A tyrosine on a strand, with acidic residues close by, was the most distinctive feature of the site used here on a DUF2283 domain-containing protein from Methanobacterium. The binder was a nanobody. Both chains were numbered sequentially from their first residue.

Target, DUF2283 domain-containing protein: MVVKEFEIKEHYDPIADSLYIRIIDDYEYLESIDLGENVILDFDKNHVPVALEIVDASRKLNVNPFSLKRIVEVTMQIRIKEETIKLHANLSVPVHNKQLKKPVDITAVNDVDIPQIQTNFATA

Starting nanobody, the first parent sequence: QVQLVESGGGLVQAGGSLRLSCAASGRTSRIRVVGWFRQAPGKERESVAAISWIVGVAHYADSVKGRFTISRDNSKNTVYLQMNSLKPEDTAVYYCAAGGFGPSSSGEPYYYWGQGTQVTVSS

The two are predicted to dock like this:
Amino acid sequence: MVVKEFEIKEHYDPIADSLYIRIIDDYEYLESIDLGENVILDFDKNHVPVALEIVDASRKLNVNPFSLKRIVEVTMQIRIKEETIKLHANLSVPVHNKQLKKPVDITAVNDVDIPQIQTNFATA
Amino acid sequence: QVQLVESGGGLVQAGGSLRLSCAASGRTSRIRVVGWFRQAPGKERESVAAISWIVGVAHYADSVKGRFTISRDNSKNTVYLQMNSLKPEDTAVYYCAAGGFGPSSSGEPYYYWGQGTQVTVSS
Repeated sequence: MVVKEFEIKEHYDPIADSLYIRIIDDYEYLESIDLGENVILDFDKNHVPVALEIVDASRKLNVNPFSLKRIVEVTMQIRIKEETIKLHANLSVPVHNKQLKKPVDITAVNDVDIPQIQTNFATA
Repeated sequence: QVQLVESGGGLVQAGGSLRLSCAASGRTSRIRVVGWFRQAPGKERESVAAISWIVGVAHYADSVKGRFTISRDNSKNTVYLQMNSLKPEDTAVYYCAAGGFGPSSSGEPYYYWGQGTQVTVSS
């Protein structure tokens, strides 16, 4: 299994309540897969996961939009195997002068023919 | 590139309704969000509503909640803004704007813009 590591950045859109997380490097977008649970995964032309969108993010994460604009850290692991796509992410957000970690965990069916890979992502 | 074309603006009496359309063409696979914005003369542009492209979840500015509805027709690559119970304060040029996921050179989520359509609400 190929393992890749990326640095990421996030952007929260309070108008749409969407949280976007992407690698900092330029990439050529190929396609998106809806993982369910308001989470969308993007792939580059080499079928490498490069970006994530969390829709309706304040409600999904039970986090005030104010805190989502002030995310401190994001870590994310995406493991693609023959039959499954697994995503685990942690977002650190400020609440009451402390940092709270908000996990996102998704297991989706891999019904596309994409190579097996594990990608690890972290904000600087 | 993505092109956005608004239509449906016009003159309407207070209390009336209009439906705006925003048709997207070009590389629409890069769209993740569509929003409606408005600008009245002498005022700053403000957000009105937004809808996620893939999931279809909508969000609204407080000033229009309960009166305006944003929706998407996947078969037509078109986003609508149904405006009910219109007030003179809603008079503005309405712009459709779309954004992508992770713009390559800008932090702005809305970077494709239409030319705008005038909405005028008379007393």

The tyrosine was the target's Y20. In the starting design it lay under the binder's R32, in CDR1, which also formed salt bridges with the target's D42 and E53. CDR2 covered a greasier patch: the binder's I54 and V55 packed on the target's I40, and the binder's V55 also met the target's own V55. At another edge, Y110 in CDR3 hydrogen-bonded to the target's D13. The structures, and every effect on binding described below, were a prediction model's reasonable guesses; nothing was measured.

The first mutant carried Y110F, in CDR3. The mutation was predicted to make binding weaker. Y110 had hydrogen-bonded to the target's D13 and packed on D13 and I15; F110 kept only the packing on I15. A50 in CDR2 also lost its contact with the target's A16. The likely reason is that phenylalanine, lacking the hydroxyl, had nothing polar to offer an acid. The parent sequence stayed as it was.

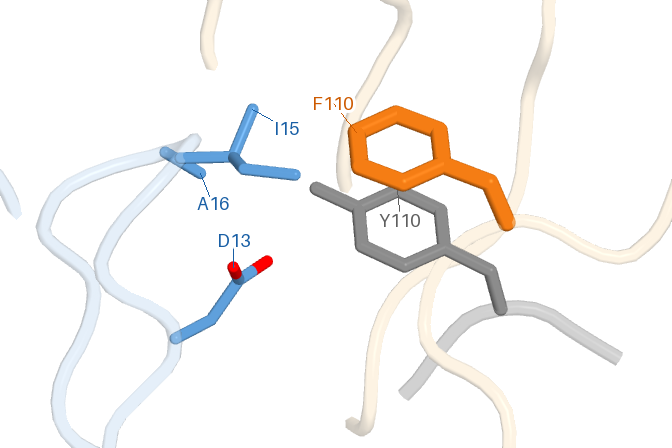
Close-up of Y110F, with the old side chain in gray, the new one in orange and the target's D13, I15 and A16 in blue. Throughout, dashed lines are the polar contacts of just the one model drawn; the text goes by what most predictions agree on, which may be fewer bonds.

The next mutant had P103E, further back in CDR3. Were the binder to take on P103E, the predicted result would be an improvement in binding. Neither P103 nor E103 made a lasting contact with the target, so the contacts did not explain the gain. P103E was carried forward into the parent sequence.

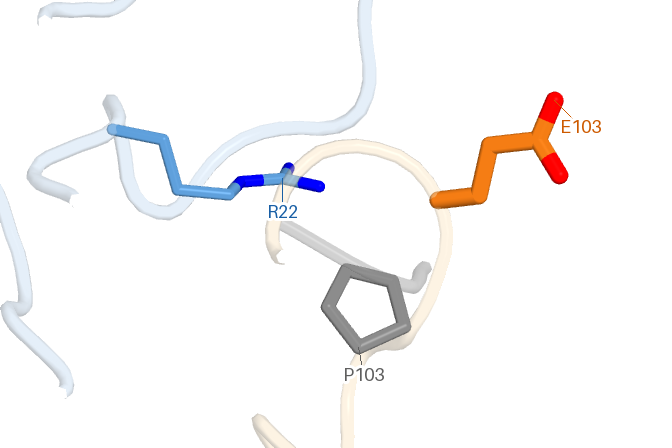
Close-up of P103E, with the target's R22 drawn.

Two mutations came together next: R32Q in CDR1 and P109A in CDR3. The interface with the target after R32Q and P109A was predicted to be much less stable. In the parent sequence, R32 hydrogen-bonded to the target's S32 and paired with D42 and E53, while P109 packed on H11 and D13. The model could not settle on a trustworthy placement for the mutant, so no new contacts could be read. Glutamine carries no charge to answer the two acids, which may have contributed, but P109A was not separated from it. The parent sequence was kept.

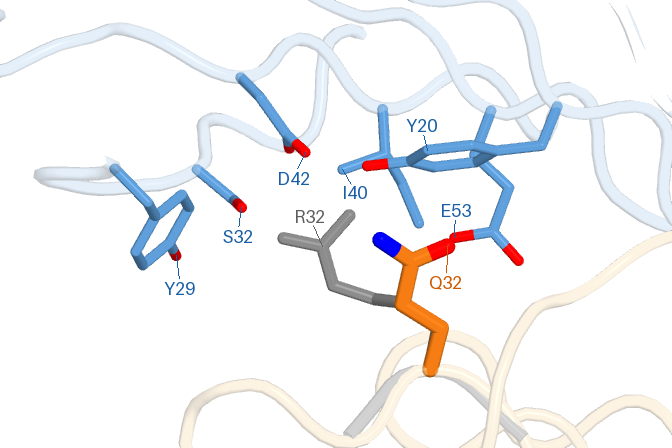
Close-up of R32Q, the variant laid onto the earlier design's pose, with the target's Y20, Y29, S32, I40, D42 and E53 drawn.

G99N and P109S, both in CDR3, were then tried as a pair. Where they were made, this binder's predicted affinity climbed. N99 touched nothing steadily, as G99 had before it, and S109 gave up the packing of P109 on the target's H11 and D13. Elsewhere, R32 exchanged its bonds to S32 and D42 for a hydrogen bond to S18, F101 gained packing on S32, the backbone of G102 bonded to Y20, and Y110 lost I15. With gains and losses so mixed, the contacts did not clearly account for the improvement, nor say which mutation brought it. Both entered the parent sequence.

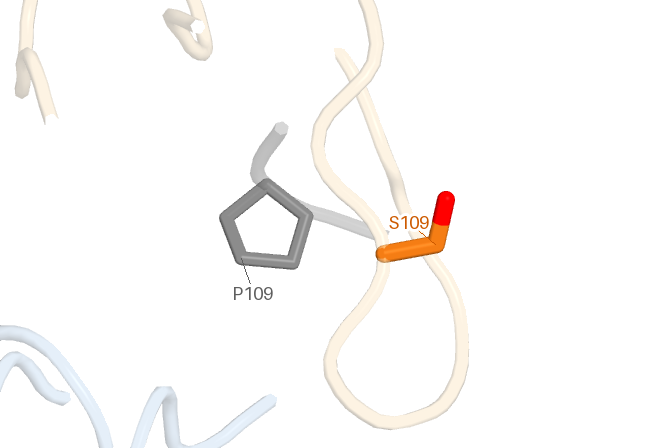
Close-up of P109S, the old binder laid onto the new pose, with no target residue near enough to be drawn.

The following mutant joined H59E, in CDR2, to F101L, in CDR3. All told, this variant was predicted to bind the target far more weakly. H59 had packed on the target's A16 and D17 and hydrogen-bonded to D56, and F101 had lain against Y29, S32, I40 and D42. No reliable placement emerged for the mutant, leaving the new contacts unknown. An acid at 59 would probably have been repelled by D17 and D56, though the share of F101L stayed open. Neither mutation was kept.

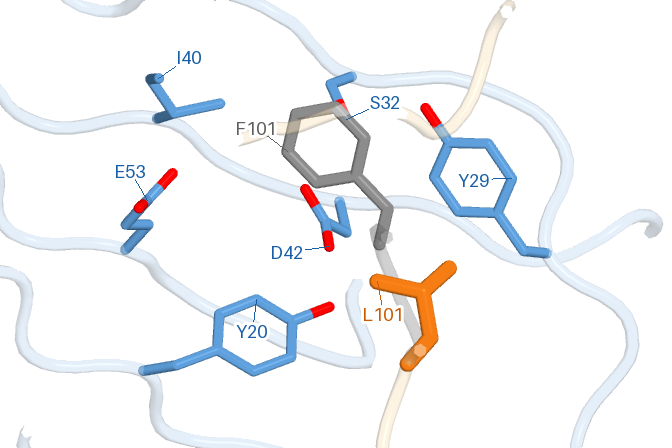
Close-up of F101L, the variant laid onto the earlier design's pose, with the target's Y20, Y29, S32, I40, D42 and E53 drawn.

Y110N came next, on its own. After Y110N, the binder was predicted to hold on to the target far more loosely than the parent sequence did. Y110 had bonded to and packed on the target's D13; N110 kept no steady contact. S47 and A50 let go of I15, and R32 lost S18, although R32 regained its salt bridge with D42, V33 met A16, and H59 bonded to the backbone of A16. Asparagine is polar but small and has no ring, so it probably could not replace the tyrosine. The parent sequence did not change.

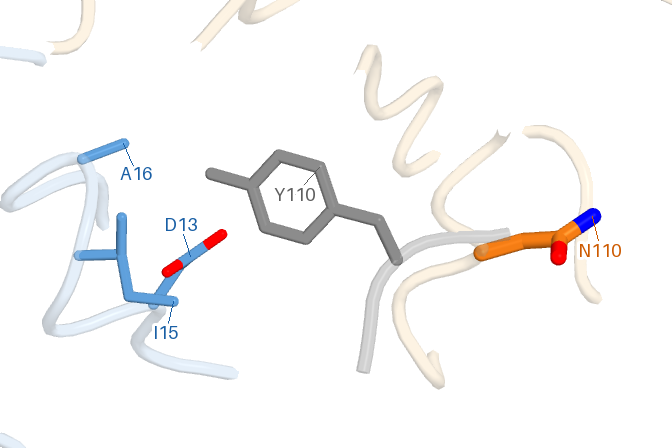
Close-up of Y110N, with the target's D13, I15 and A16 drawn.

R32N in CDR1 was paired with G102F in CDR3. Together they were predicted to make binding much weaker. R32 had hydrogen-bonded to the target's S18, packed on Y20 and E53 and formed a salt bridge with E53; the backbone of G102 had bonded to Y20 and R22. The mutant's placement was too uncertain to show what replaced these contacts. Loss of the positive charge facing E53 was a plausible cause, but the bulky phenylalanine was an equally open suspect. Both were dropped.

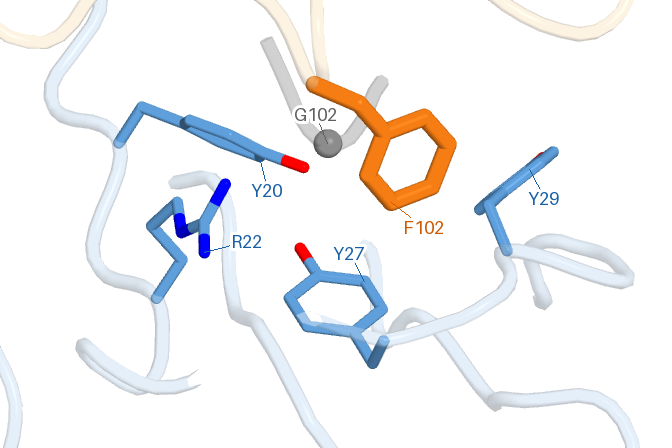
Close-up of G102F, the variant laid onto the earlier design's pose, with the target's Y20, R22, Y27 and Y29 drawn.

V55H changed a single residue in CDR2. Were the binder to take on V55H, the predicted result would be a severe loss of binding. The binder's V55 had packed on the target's I40 and V55, two greasy side chains. With H55 the model gave no dependable placement. Histidine is more polar than valine, and probably a poor match for that patch. The parent sequence was retained.

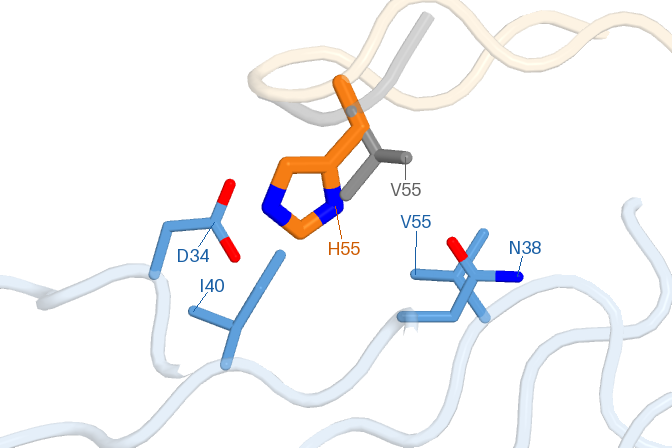
Close-up of V55H, the variant laid onto the earlier design's pose, with the target's D34, N38, I40 and V55 drawn.

The next pair was H59R in CDR2 and S105Y in CDR3. The interface with the target after these mutations was predicted to be less stable. R59 still packed on the target's A16 and D17 and gained a salt bridge with D17, but the hydrogen bond of H59 to D56 was gone. Y105 lost the backbone bond that S105 had made to H11, while F101 gained packing on Y20. The new salt bridge perhaps did not repay what was lost; the two mutations could not be told apart. Neither was adopted.

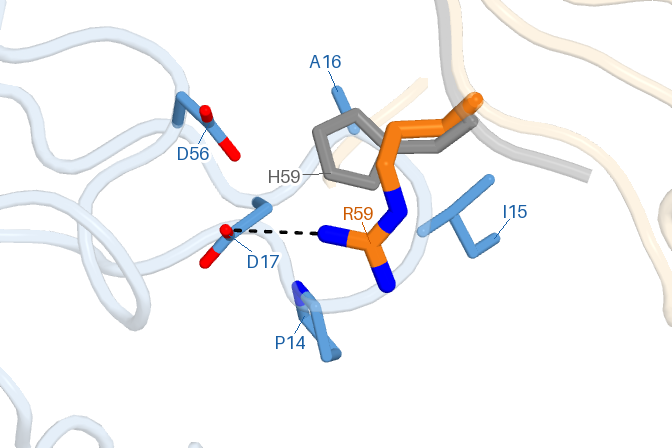
Close-up of H59R, with the target's P14, I15, A16, D17 and D56 drawn.

H59I was then combined with F101Y. Where both were made, this binder's predicted affinity slipped badly. I59 kept only the packing on the target's A16, losing D17 and D56. Y101 left Y29, S32, I40 and D42 for H11 and Y20, with a hydrogen bond to S18. The whole binder shifted: R32 regained D42, V33 met A16 and N99 bonded to D13, but R32 lost S18, and S52 and V57 both lost the target's V55. Isoleucine cannot hydrogen-bond through its side chain, which may explain part of the loss. The parent sequence stood.

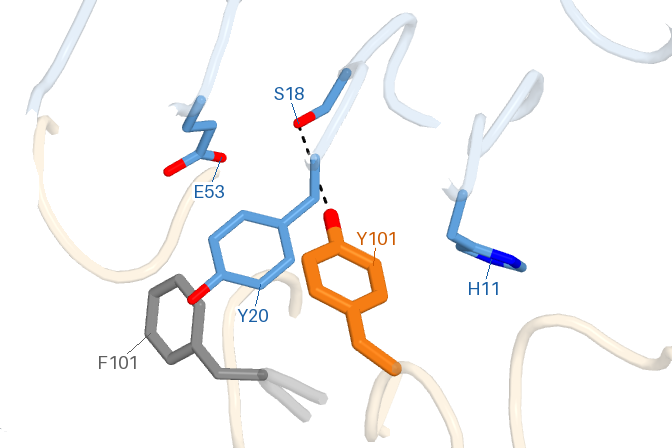
Close-up of F101Y, the old binder laid onto the new pose, with the target's H11, S18, Y20 and E53 drawn.

R30G in CDR1 and S105N in CDR3 formed the next mutant. All told, it was predicted to bind the target no differently. R30 had packed on the target's Y29, which G30 only grazed, and N105 lacked the backbone bond of S105 to H11. Those contacts may have counted for little, unless one mutation masked the other. The parent sequence was left alone.

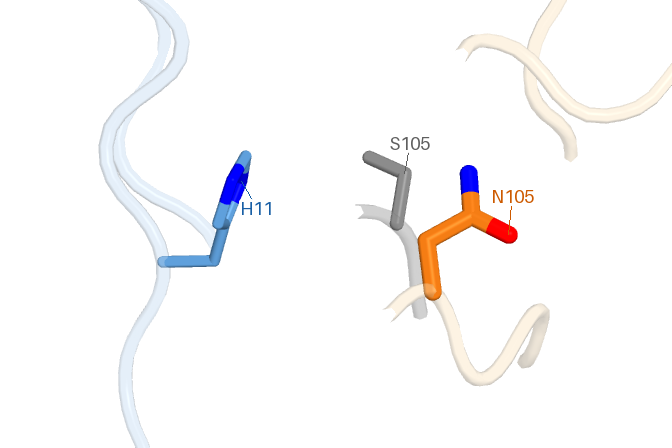
Close-up of S105N, with the target's H11 drawn.

F101R and S105D, both in CDR3, followed. After these mutations, the binder was predicted to hold on to the target more tightly than the parent sequence did. F101 had packed on the target's Y29, S32, I40 and D42; R101 kept Y29 and D42 and added salt bridges with D42 and E53. D105 preserved the backbone bond to H11, and V33 gained packing on A16. A positive charge between two acids is a likely source of the gain, though S105D was not tested apart. Both mutations joined the parent sequence.

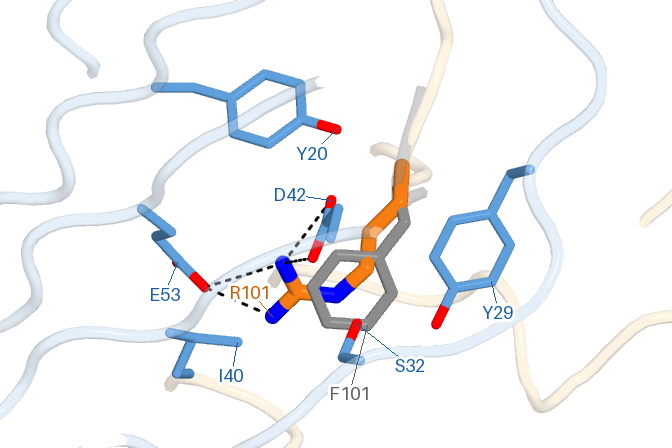
Close-up of F101R, with the target's Y20, Y29, S32, I40, D42 and E53 drawn.

R32I was tried together with G102F. The pair was predicted to make binding weaker. I32 still packed on the target's Y20 and E53 but lost the hydrogen bond to S18 and the salt bridge with E53. F102 packed on Y27 and Y29 in place of the backbone bonds to Y20 and R22. R101 gained Y20, while S104 lost K9 and G107 lost H11. The new greasy contacts probably did not make up for the lost polar ones. The parent sequence remained.

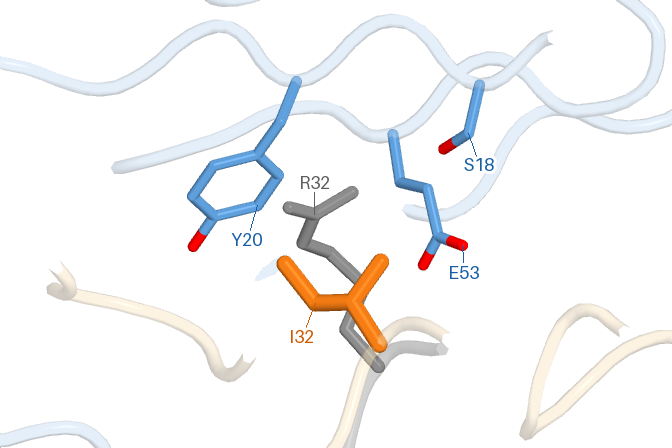
Close-up of R32I, with the target's S18, Y20 and E53 drawn.

E108L and Y110H were neighbouring changes in CDR3. Were the binder to take them on, the predicted result would be a loss of binding. E108 had made no steady contact, and L108 only skimmed the target's H11. H110 lost both the bond to and the packing on D13. N99 and Y111 now bonded to D13 and R101 packed on Y20, but S104 lost K9. These substitutes perhaps fell short of what Y110 had supplied. Neither mutation was kept.

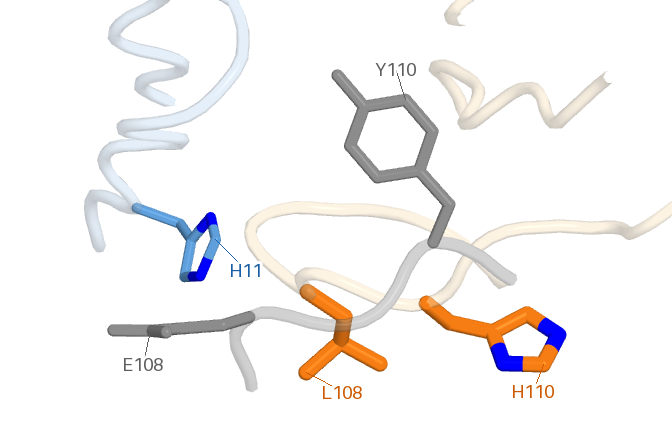
Close-up of E108L and Y110H, the old binder laid onto the new pose, with the target's H11 drawn.

The next mutant combined R30Y in CDR1 with Y110K in CDR3. The interface with the target after these mutations was predicted to be less stable. Y30 packed on the target's Y29, as R30 had, and added a hydrogen bond to its backbone. K110 made no steady contact, despite a charge opposite to that of D13. Y111 bonded to D13 instead, and G107 lost H11. Charge alone probably could not stand in for the tyrosine. The parent sequence was unchanged.

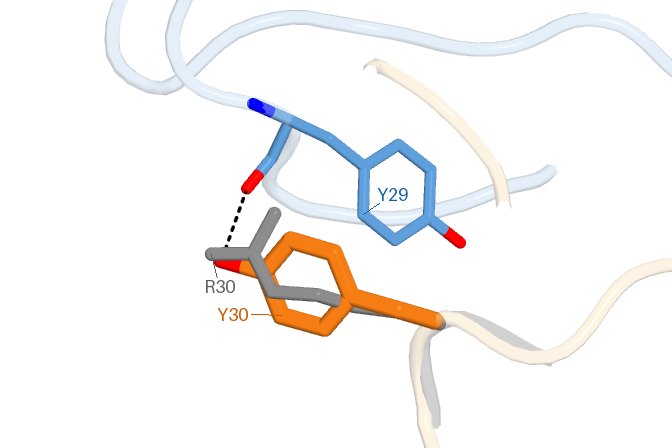
Close-up of R30Y, with the target's Y29 drawn.

R32L was paired with G107D. Where both were made, this binder's predicted affinity was preserved. L32 kept the packing on the target's Y20 and E53 without the hydrogen bond to S18 or the salt bridge. D107 lost the backbone bond to H11, and S104 lost K9. R101 already paired with E53, which may have made the charge at 32 less necessary. The parent sequence was kept.

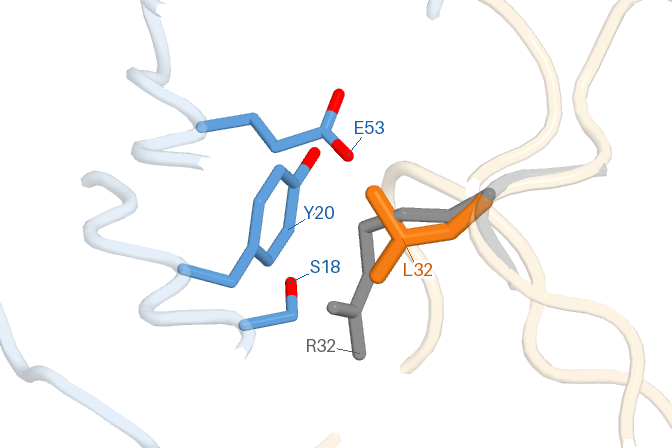
Close-up of R32L, with the target's S18, Y20 and E53 drawn.

R30Y returned, this time with Y110N. All told, this variant was predicted to bind the target more weakly. Y30 again packed on the target's Y29 and bonded to its backbone, but N110 had no steady contact with D13. F37 lost I15 and G107 lost H11. The extra bond at Y29 probably could not offset the missing tyrosine. The parent sequence held.

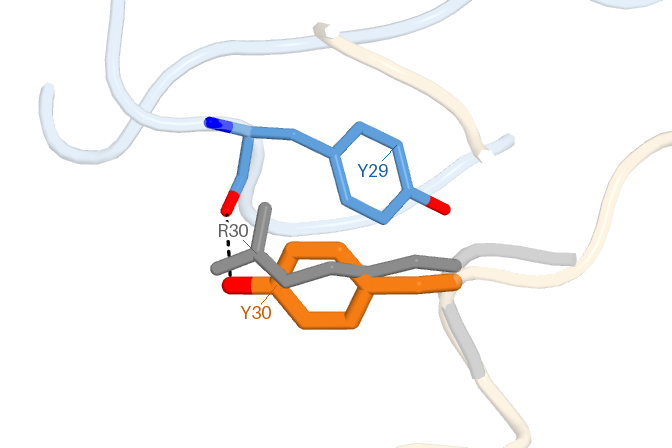
Close-up of R30Y, in the mutant that also carried Y110N, with the target's Y29 drawn.

The best design overall was therefore the parent sequence with P103E, G99N, P109S, F101R and S105D, predicted to bind far better than the starting nanobody.

Best design: QVQLVESGGGLVQAGGSLRLSCAASGRTSRIRVVGWFRQAPGKERESVAAISWIVGVAHYADSVKGRFTISRDNSKNTVYLQMNSLKPEDTAVYYCAANGRGESDSGESYYYWGQGTQVTVSS

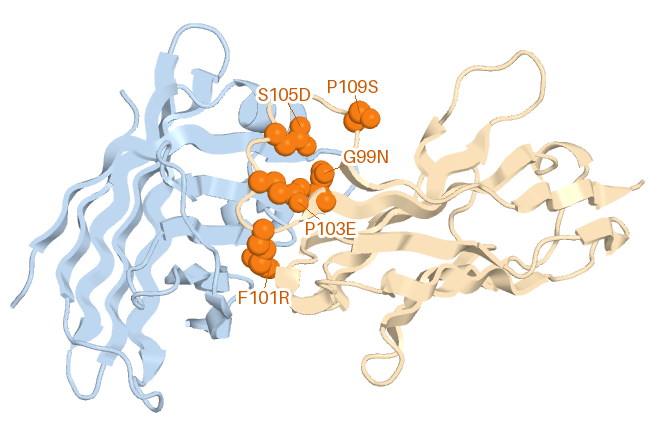
The whole final complex, with the target in pale blue, the binder in pale orange and the side chains that differ from the start shown as orange spheres.

What the predictions favored was a binder that matched each part of this site in kind. Facing the target's D13, position 110 called for tyrosine, with its ring and hydroxyl together: phenylalanine and asparagine each failed alone, and histidine and lysine failed in company. Against the target's I40 and V55, position 55 called for a small greasy side chain such as valine, and histidine there was best avoided. Near D42 and E53, arginine at 101 looked favorable, although it arrived with S105D. Arginine at 32 also suited that corner, but leucine appeared tolerable once R101 was present. Histidine at 59 seemed worth keeping beside D17 and D56; glutamate, arginine and isoleucine all came with losses, never tested alone. Glycine at 102 was safer than phenylalanine, again only from paired changes. Position 30 looked forgiving. The gains with P103E and with G99N and P109S were worth keeping, but their contacts offered no rule to copy.